# Mutating a nanobody against a response regulator receiver protein

The target is a response regulator receiver protein from Verrucomicrobiota: MSAVLAQIYIIDDEASVCTAYARLIRSAKMHPQMFASVEDFLRSEFTDENACVISDIQMPGISGIELPALLLKAGHKLPVIFVTAHDTPEARELAQTAGGAAYFRKPVDSQALLDAIEWSLRGQRHS

The starting nanobody, numbered sequentially along its chain, is the first template: DVQLQASGGGSVQAGGSLRLSCVASQNLTWPNMMGWYRQVPGSQRERVALIKNDDAIYAGSVEGRFTISRDNAKNSIYLQMNNLKPEDSAVYYCRAMFADSYWGQGTQVTVSS

Here is the predicted structure of the unmutated complex.
Amino acid sequence: MSAVLAQIYIIDDEASVCTAYARLIRSAKMHPQMFASVEDFLRSEFTDENACVISDIQMPGISGIELPALLLKAGHKLPVIFVTAHDTPEARELAQTAGGAAYFRKPVDSQALLDAIEWSLRGQRHS
Amino acid sequence: DVQLQASGGGSVQAGGSLRLSCVASQNLTWPNMMGWYRQVPGSQRERVALIKNDDAIYAGSVEGRFTISRDNAKNSIYLQMNNLKPEDSAVYYCRAMFADSYWGQGTQVTVSS
């Protein structure tokens, strides 16, 4: 029986972006799950354990920037890595205030994304 | 627009020590991860050590011998390399990951038998 793989939740309304991230995550022997919106993710059954989120900031509906606060309010401690096609000083400040685990401009360097995921997962293993 | 300036490379005999330094042009305490990577000709860059806040991770090949540290007052990170081996010979690059990936200029480390 294999151990449970790390769960990496991908939130982006562009399906091709989700597919690209999922392919990368599988290559690193982690389990990706894809969502087109923050709302769809929040309605799903997700885990806090050995998990993190990669979220686009600008999407129809709930912005990815709101996700850390929504998770905290719901009692979840799930790290959120932000990605954005629109990197501005304002977006950087919003991401910092929201408490993102990392922040990247698209297209994201594959090694940087995997390093940020690994770091986020290590932070969860604090017990 | 982040500039990284690496230094401290050189030649040393096996068993020796070196300390690499990397100075950033601005404060990188959040949301960035910083670290050291190395590359030998013909190979891809290999992660050596990363630091975020006060926590660090290391490649297995250097664990116990290398220590990454940060001095926020000087916008700097360091790599203390002890008990150096010939296989540690490489060009060492510092990196910051904040919005984009920023690389310092390489500094050569050469460890002779």

All structures and changes in binding described here come from computation, not experiment.

Trial 1. The binder mutations I57V and R95P are together predicted to weaken binding. In the template, I57 in CDR2 rests against target W119 and R122, while R95 in CDR3 forms a salt bridge with target D109. Valine shortens the first side chain and proline removes the second's charge. The variant cannot be placed reliably on the target, so its contacts are unknown, and the template stays.

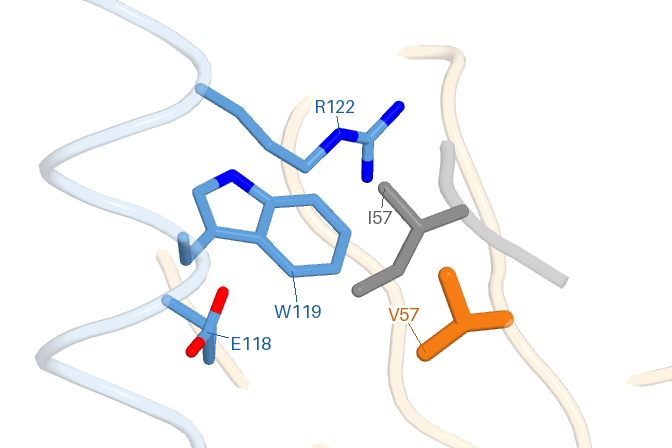
I57V is shown near target E118, W119 and R122, with the old side chain gray, the new one orange and target residues blue. Dashes in these pictures mark polar contacts in a single prediction; the discussion ignores those that don't recur across predictions.

Trial 2. I57L with F98A is computed to be favorable, and both enter the template. L57 keeps target W119 and R122 and adds E118, while the neighboring binder A56 backbone gains a hydrogen bond to R122. In CDR3, A98 gives up phenylalanine's contact with target R92, and binder W30 and A99 each lose hydrogen bonding to the target backbone. A better fit along the W119 helix may outweigh these losses.

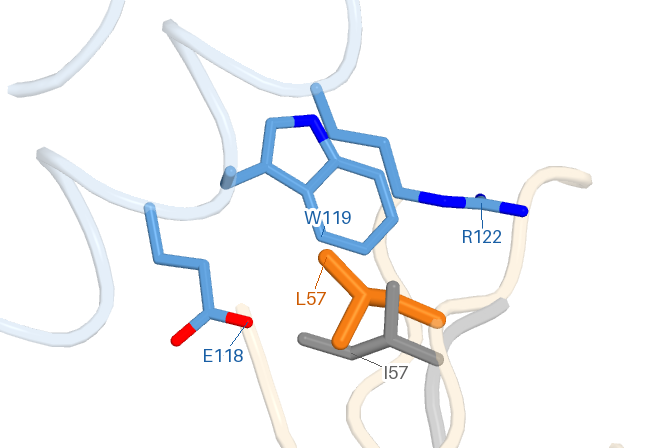
I57L is shown with target E118, W119 and R122.

Trial 3. The variant with K52H and L57Y is inferior by the score and is dropped. In CDR2, H52 gains a hydrogen bond to target W119 but loses lysine's bond to the target A101 backbone. Y57 keeps leucine's partners and adds a hydrogen bond to target E118. The new bonds may not repay the lost one, since polar groups must shed water to pair.

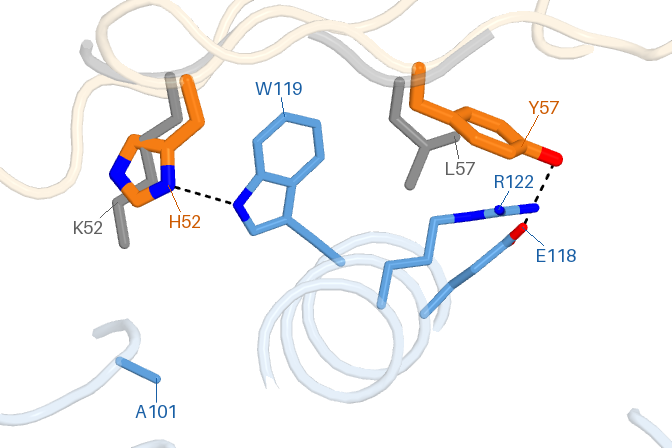
L57Y and K52H appear beside target A101, E118, W119 and R122.

Trial 4. R95D and S101A are predicted to weaken binding greatly, and neither is kept. The template's R95 pairs with target D109 and D115 and lies against Q111 and A112, while binder S101 touches D109. No dependable placement emerges for the variant, but an aspartate facing this acidic patch would plausibly be repelled.

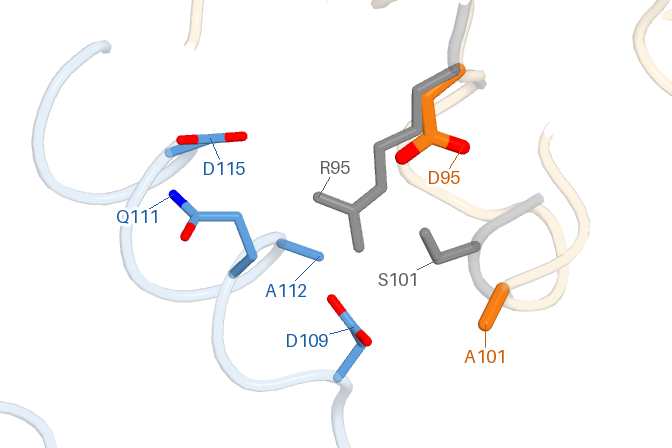
R95D and S101A are overlaid on the earlier design's pose, near target D109, Q111, A112 and D115.

Trial 5. M33F with A99P is superior by the score and becomes the template. F33 in CDR1 meets target A116 and W119 as methionine does, but with a rigid aromatic ring. P99 in CDR3 preserves the backbone hydrogen bond to target R105 and the contact with Y103, and also reaches R92. Fuller packing or a stiffer loop could explain the gain, though the two mutations cannot be separated.

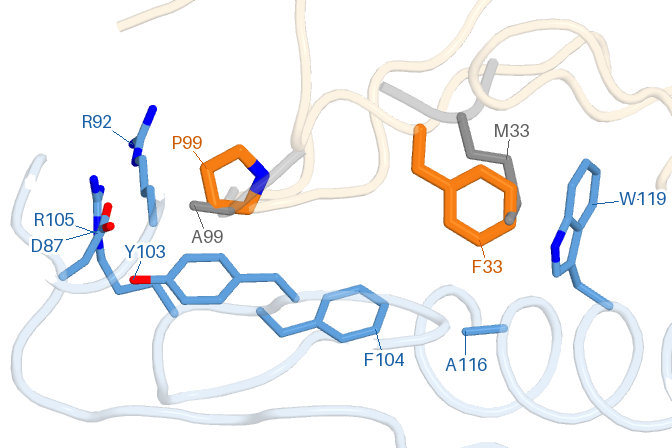
A99P and M33F are drawn among target D87, R92, Y103, F104, R105, A116 and W119.

Trial 6. W30V and R95H are computed to be unfavorable, so the template stands. W30 in CDR1 spreads across target R92, A95, Q96 and Y103, whereas valine only grazes R92. H95 touches target A112 but lacks the salt bridge to D109, as expected of a shorter, usually neutral side chain. Either loss could account for the result.

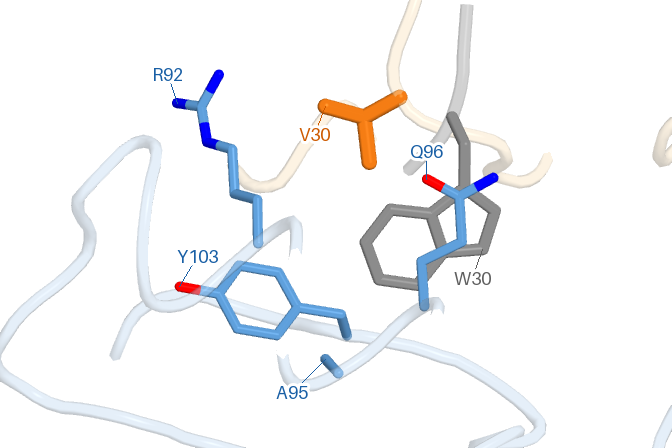
W30V is shown with target R92, A95, Q96 and Y103.

Trial 7. L50G with L57V is far inferior by the score and is discarded. Both CDR2 leucines lie against target W119. Glycine has no side chain and hardly reaches it, while V57 retains W119 but loses target R122. Thinning the nonpolar cover around this tryptophan is the likely cost.

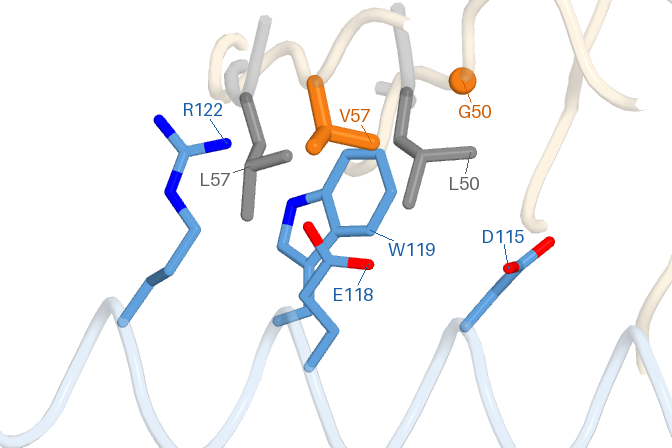
L57V and L50G appear with target D115, E118, W119 and R122.

Trial 8. R95N and P99L are predicted to weaken binding sharply, leaving the template unchanged. N95 loses target D109 and finds no lasting partner. L99 keeps the backbone bond to target R105 and extends its packing to D87 and R105, although binder A98 loses target F104. The added packing apparently cannot offset losing the salt bridge, proline's rigidity, or both.

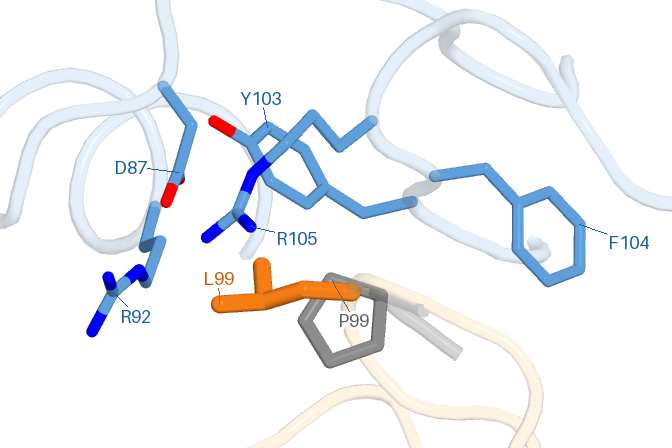
P99L is shown among target D87, R92, Y103, F104 and R105.

Trial 9. Y58G with R95E is computed to be strongly unfavorable and is not retained. Y58 in CDR2 only brushes target R122, and glycine makes no stable contact. E95 puts a negative charge beside target D109, replacing attraction with repulsion. That is the more evident explanation, though glycine might also loosen CDR2.

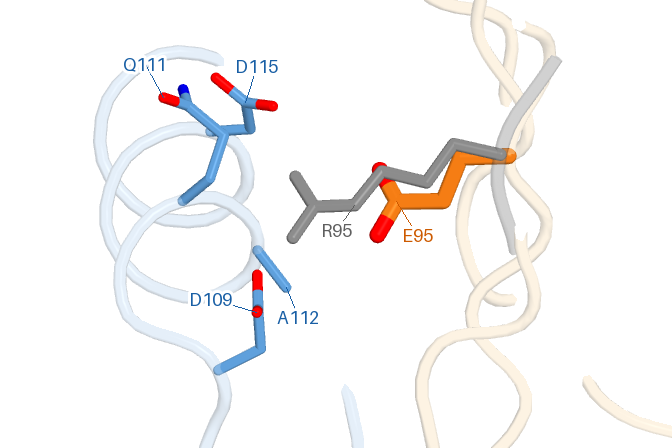
R95E is drawn with target D109, Q111, A112 and D115.

Trial 10. R95K and D100H give a design that is inferior by the score, so both are set aside. K95 preserves the salt bridge to target D109. H100 in CDR3 still touches target R105, but a hydrogen bond replaces aspartate's salt bridge. The missing charge pair may be responsible, although lysine could also be an imperfect substitute for arginine.

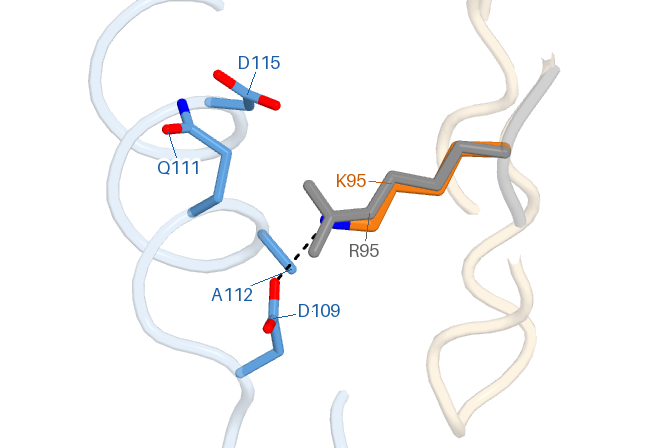
R95K is shown beside target D109, Q111, A112 and D115.

Trial 11. A56F with M97G is predicted to weaken binding, and the template holds. F56 in CDR2 makes a backbone hydrogen bond to target R122. In CDR3, glycine removes methionine's packing against target A112 and D115, and binder R95 loses its salt bridge to D109. This suggests that the side chain at 97 both fills space and helps position its neighbors.

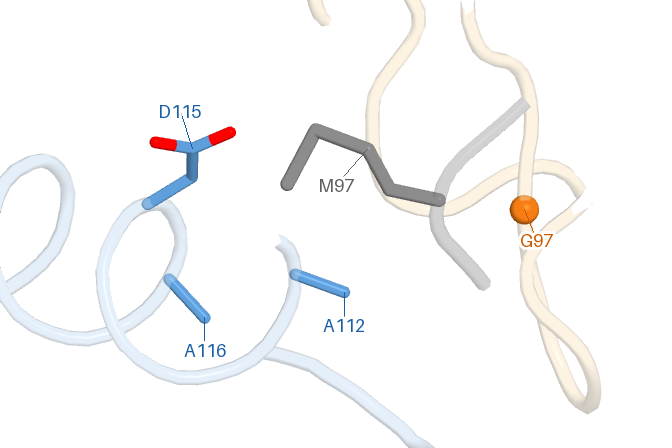
M97G appears with target A112, D115 and A116.

Trial 12. F33L and P99I are computed to be unfavorable and are not carried forward. L33 retains target A116 and W119. I99 keeps proline's contacts and adds a backbone hydrogen bond to target Y103. Elsewhere, binder W30, A98 and D100 lose packing against target R92, F104 and R105, respectively. With gains and losses mixed, the contacts do not clearly explain the result.

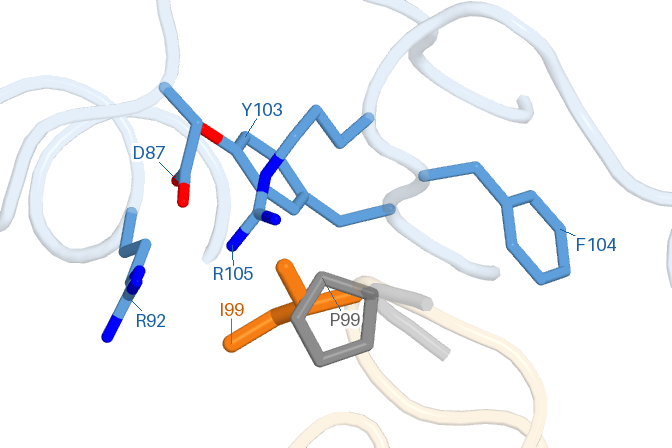
P99I is drawn among target D87, R92, Y103, F104 and R105.

Trial 13. N32A with N53E is predicted to strengthen binding, and both join the template. Position 32 in CDR1 has no persistent target contact before or after. In CDR2, N53 likewise has none, and E53 only skims target Q96. Binder L57 regains target E118, but the contacts otherwise explain little. An indirect effect on loop shape is possible.

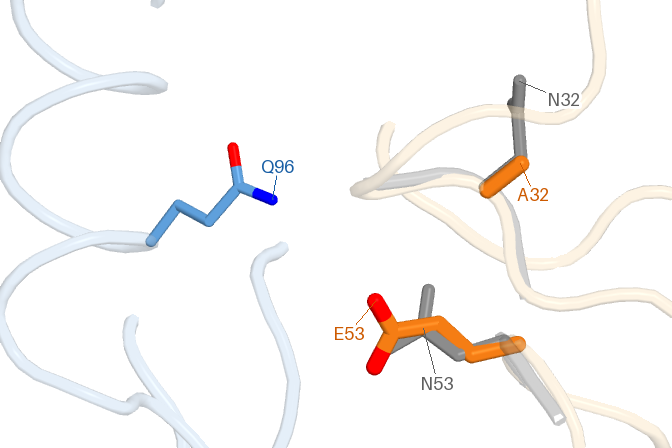
N53E and N32A are shown with target Q96.

Trial 14. The pair L57P and D100N is inferior by the score and is dropped. Leucine spans target E118, W119 and R122, whereas proline scarcely meets W119. N100 stays against target R105 but cannot form a salt bridge. These losses seem to outweigh both new packing by binder Y58 and the removal of a negative charge near target D87.

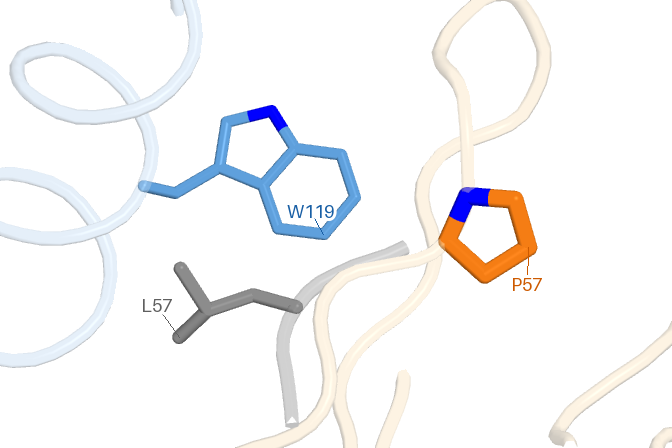
L57P is shown near target W119, with the old binder overlaid on the new pose.

Trial 15. F33M and D100W are computed to be unfavorable, so the template remains. Restoring methionine at 33 keeps target W119 but now loses A116. W100 lies against target R105 without the salt bridge. As in trials 10 and 14, touching R105 appears to be a poor substitute for pairing with its charge, though a second mutation clouds each comparison.

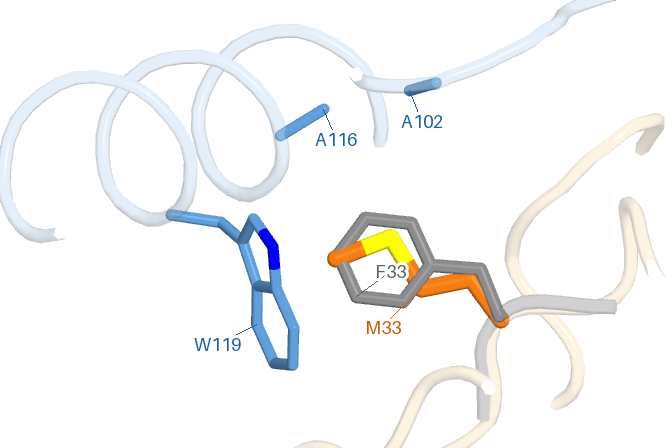
F33M appears beside target A102, A116 and W119.

Trial 16. F33Y with L50G is predicted to weaken binding substantially, and neither is adopted. Y33 keeps target W119, trades A116 for F104 and forms a hydrogen bond to the A112 backbone. G50 loses target D115 and nearly all contact with W119. Trial 7 shares both L50G and a large decline, which points toward the leucine without proving its role.

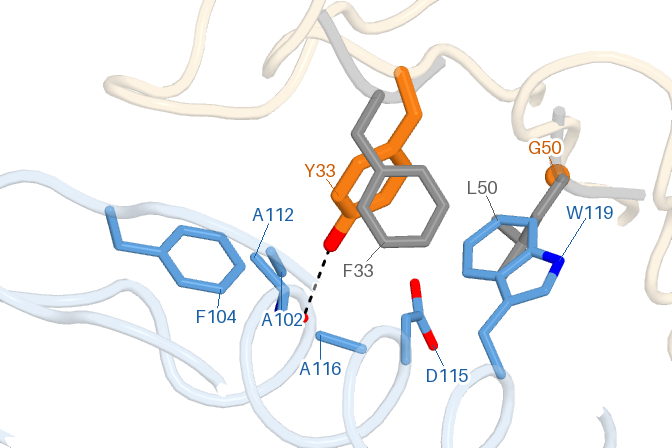
F33Y and L50G are drawn with target A102, F104, A112, D115, A116 and W119.

Trial 17. L57M and M97I yield a design that is superior by the score and becomes the template. M57 covers target E118, W119 and R122, as leucine does. I97 keeps target A112 and adds F104, and binder D100 no longer sits near the like charge of target D87. The added nonpolar contact and eased repulsion may both contribute.

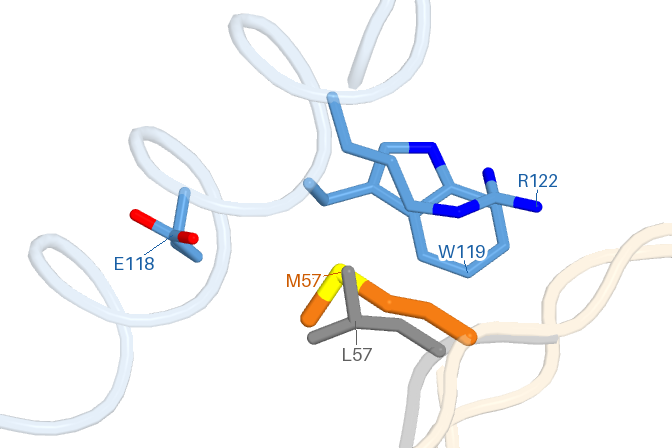
L57M is shown with target E118, W119 and R122.

Trial 18. E53D with P99S is computed to be unfavorable and is not kept. The shorter D53 loses the faint contact with target Q96. S99 retains target Y103 and the backbone bond to R105, and adds a hydrogen bond to D87. Binder W30 and P31 shift from target R92 toward A102. Proline may therefore matter more for holding the loops in shape than for its own contacts.

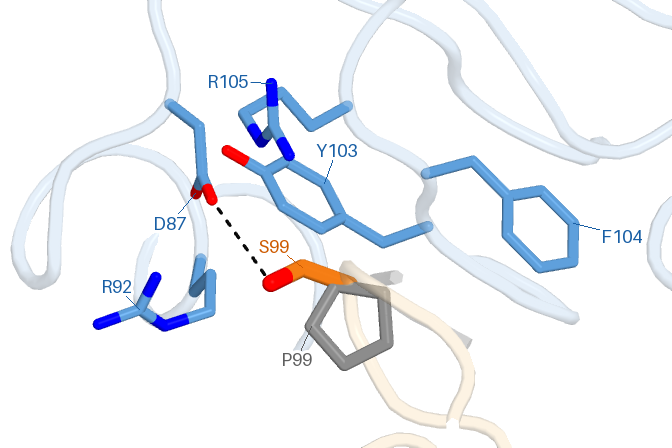
P99S appears among target D87, R92, Y103, F104 and R105.

The best design is the template from trial 17, which is far superior to the start by the score and has a confidently predicted interface. It carries N32A, M33F, N53E, I57M, M97I, F98A and A99P.

Its sequence is: DVQLQASGGGSVQAGGSLRLSCVASQNLTWPAFMGWYRQVPGSQRERVALIKEDDAMYAGSVEGRFTISRDNAKNSIYLQMNNLKPEDSAVYYCRAIAPDSYWGQGTQVTVSS

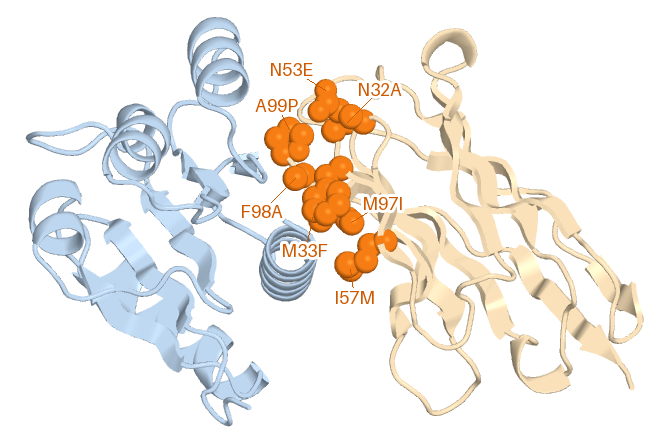
The whole final complex is shown with the target pale blue, the binder pale orange and the side chains that differ from the start as orange spheres.

Because the mutations come in pairs, preferences at single positions are inferences. The predictions favor surrounding target W119 with sizable nonpolar side chains: phenylalanine at binder position 33, leucine at 50, and leucine or methionine at 57. Over target R92, Y103 and F104, they favor a broad tryptophan at binder position 30 and a compact, nonpolar CDR3 stretch of I97, A98 and P99, whose backbone bonds to target R105.

They also favor complementary charges, with binder R95 facing target D109 and binder D100 facing target R105. Binder K52 bonds to the target A101 backbone, and framework Y37 and R47 engage target D115, although those two are never varied. The changes to avoid are an acidic or neutral residue at 95, loss of the negative charge at 100, glycine at 50 or 97, small side chains at 30 or 57, and replacement of P99. An extra hydrogen bond is not, by itself, a reason to expect stronger binding.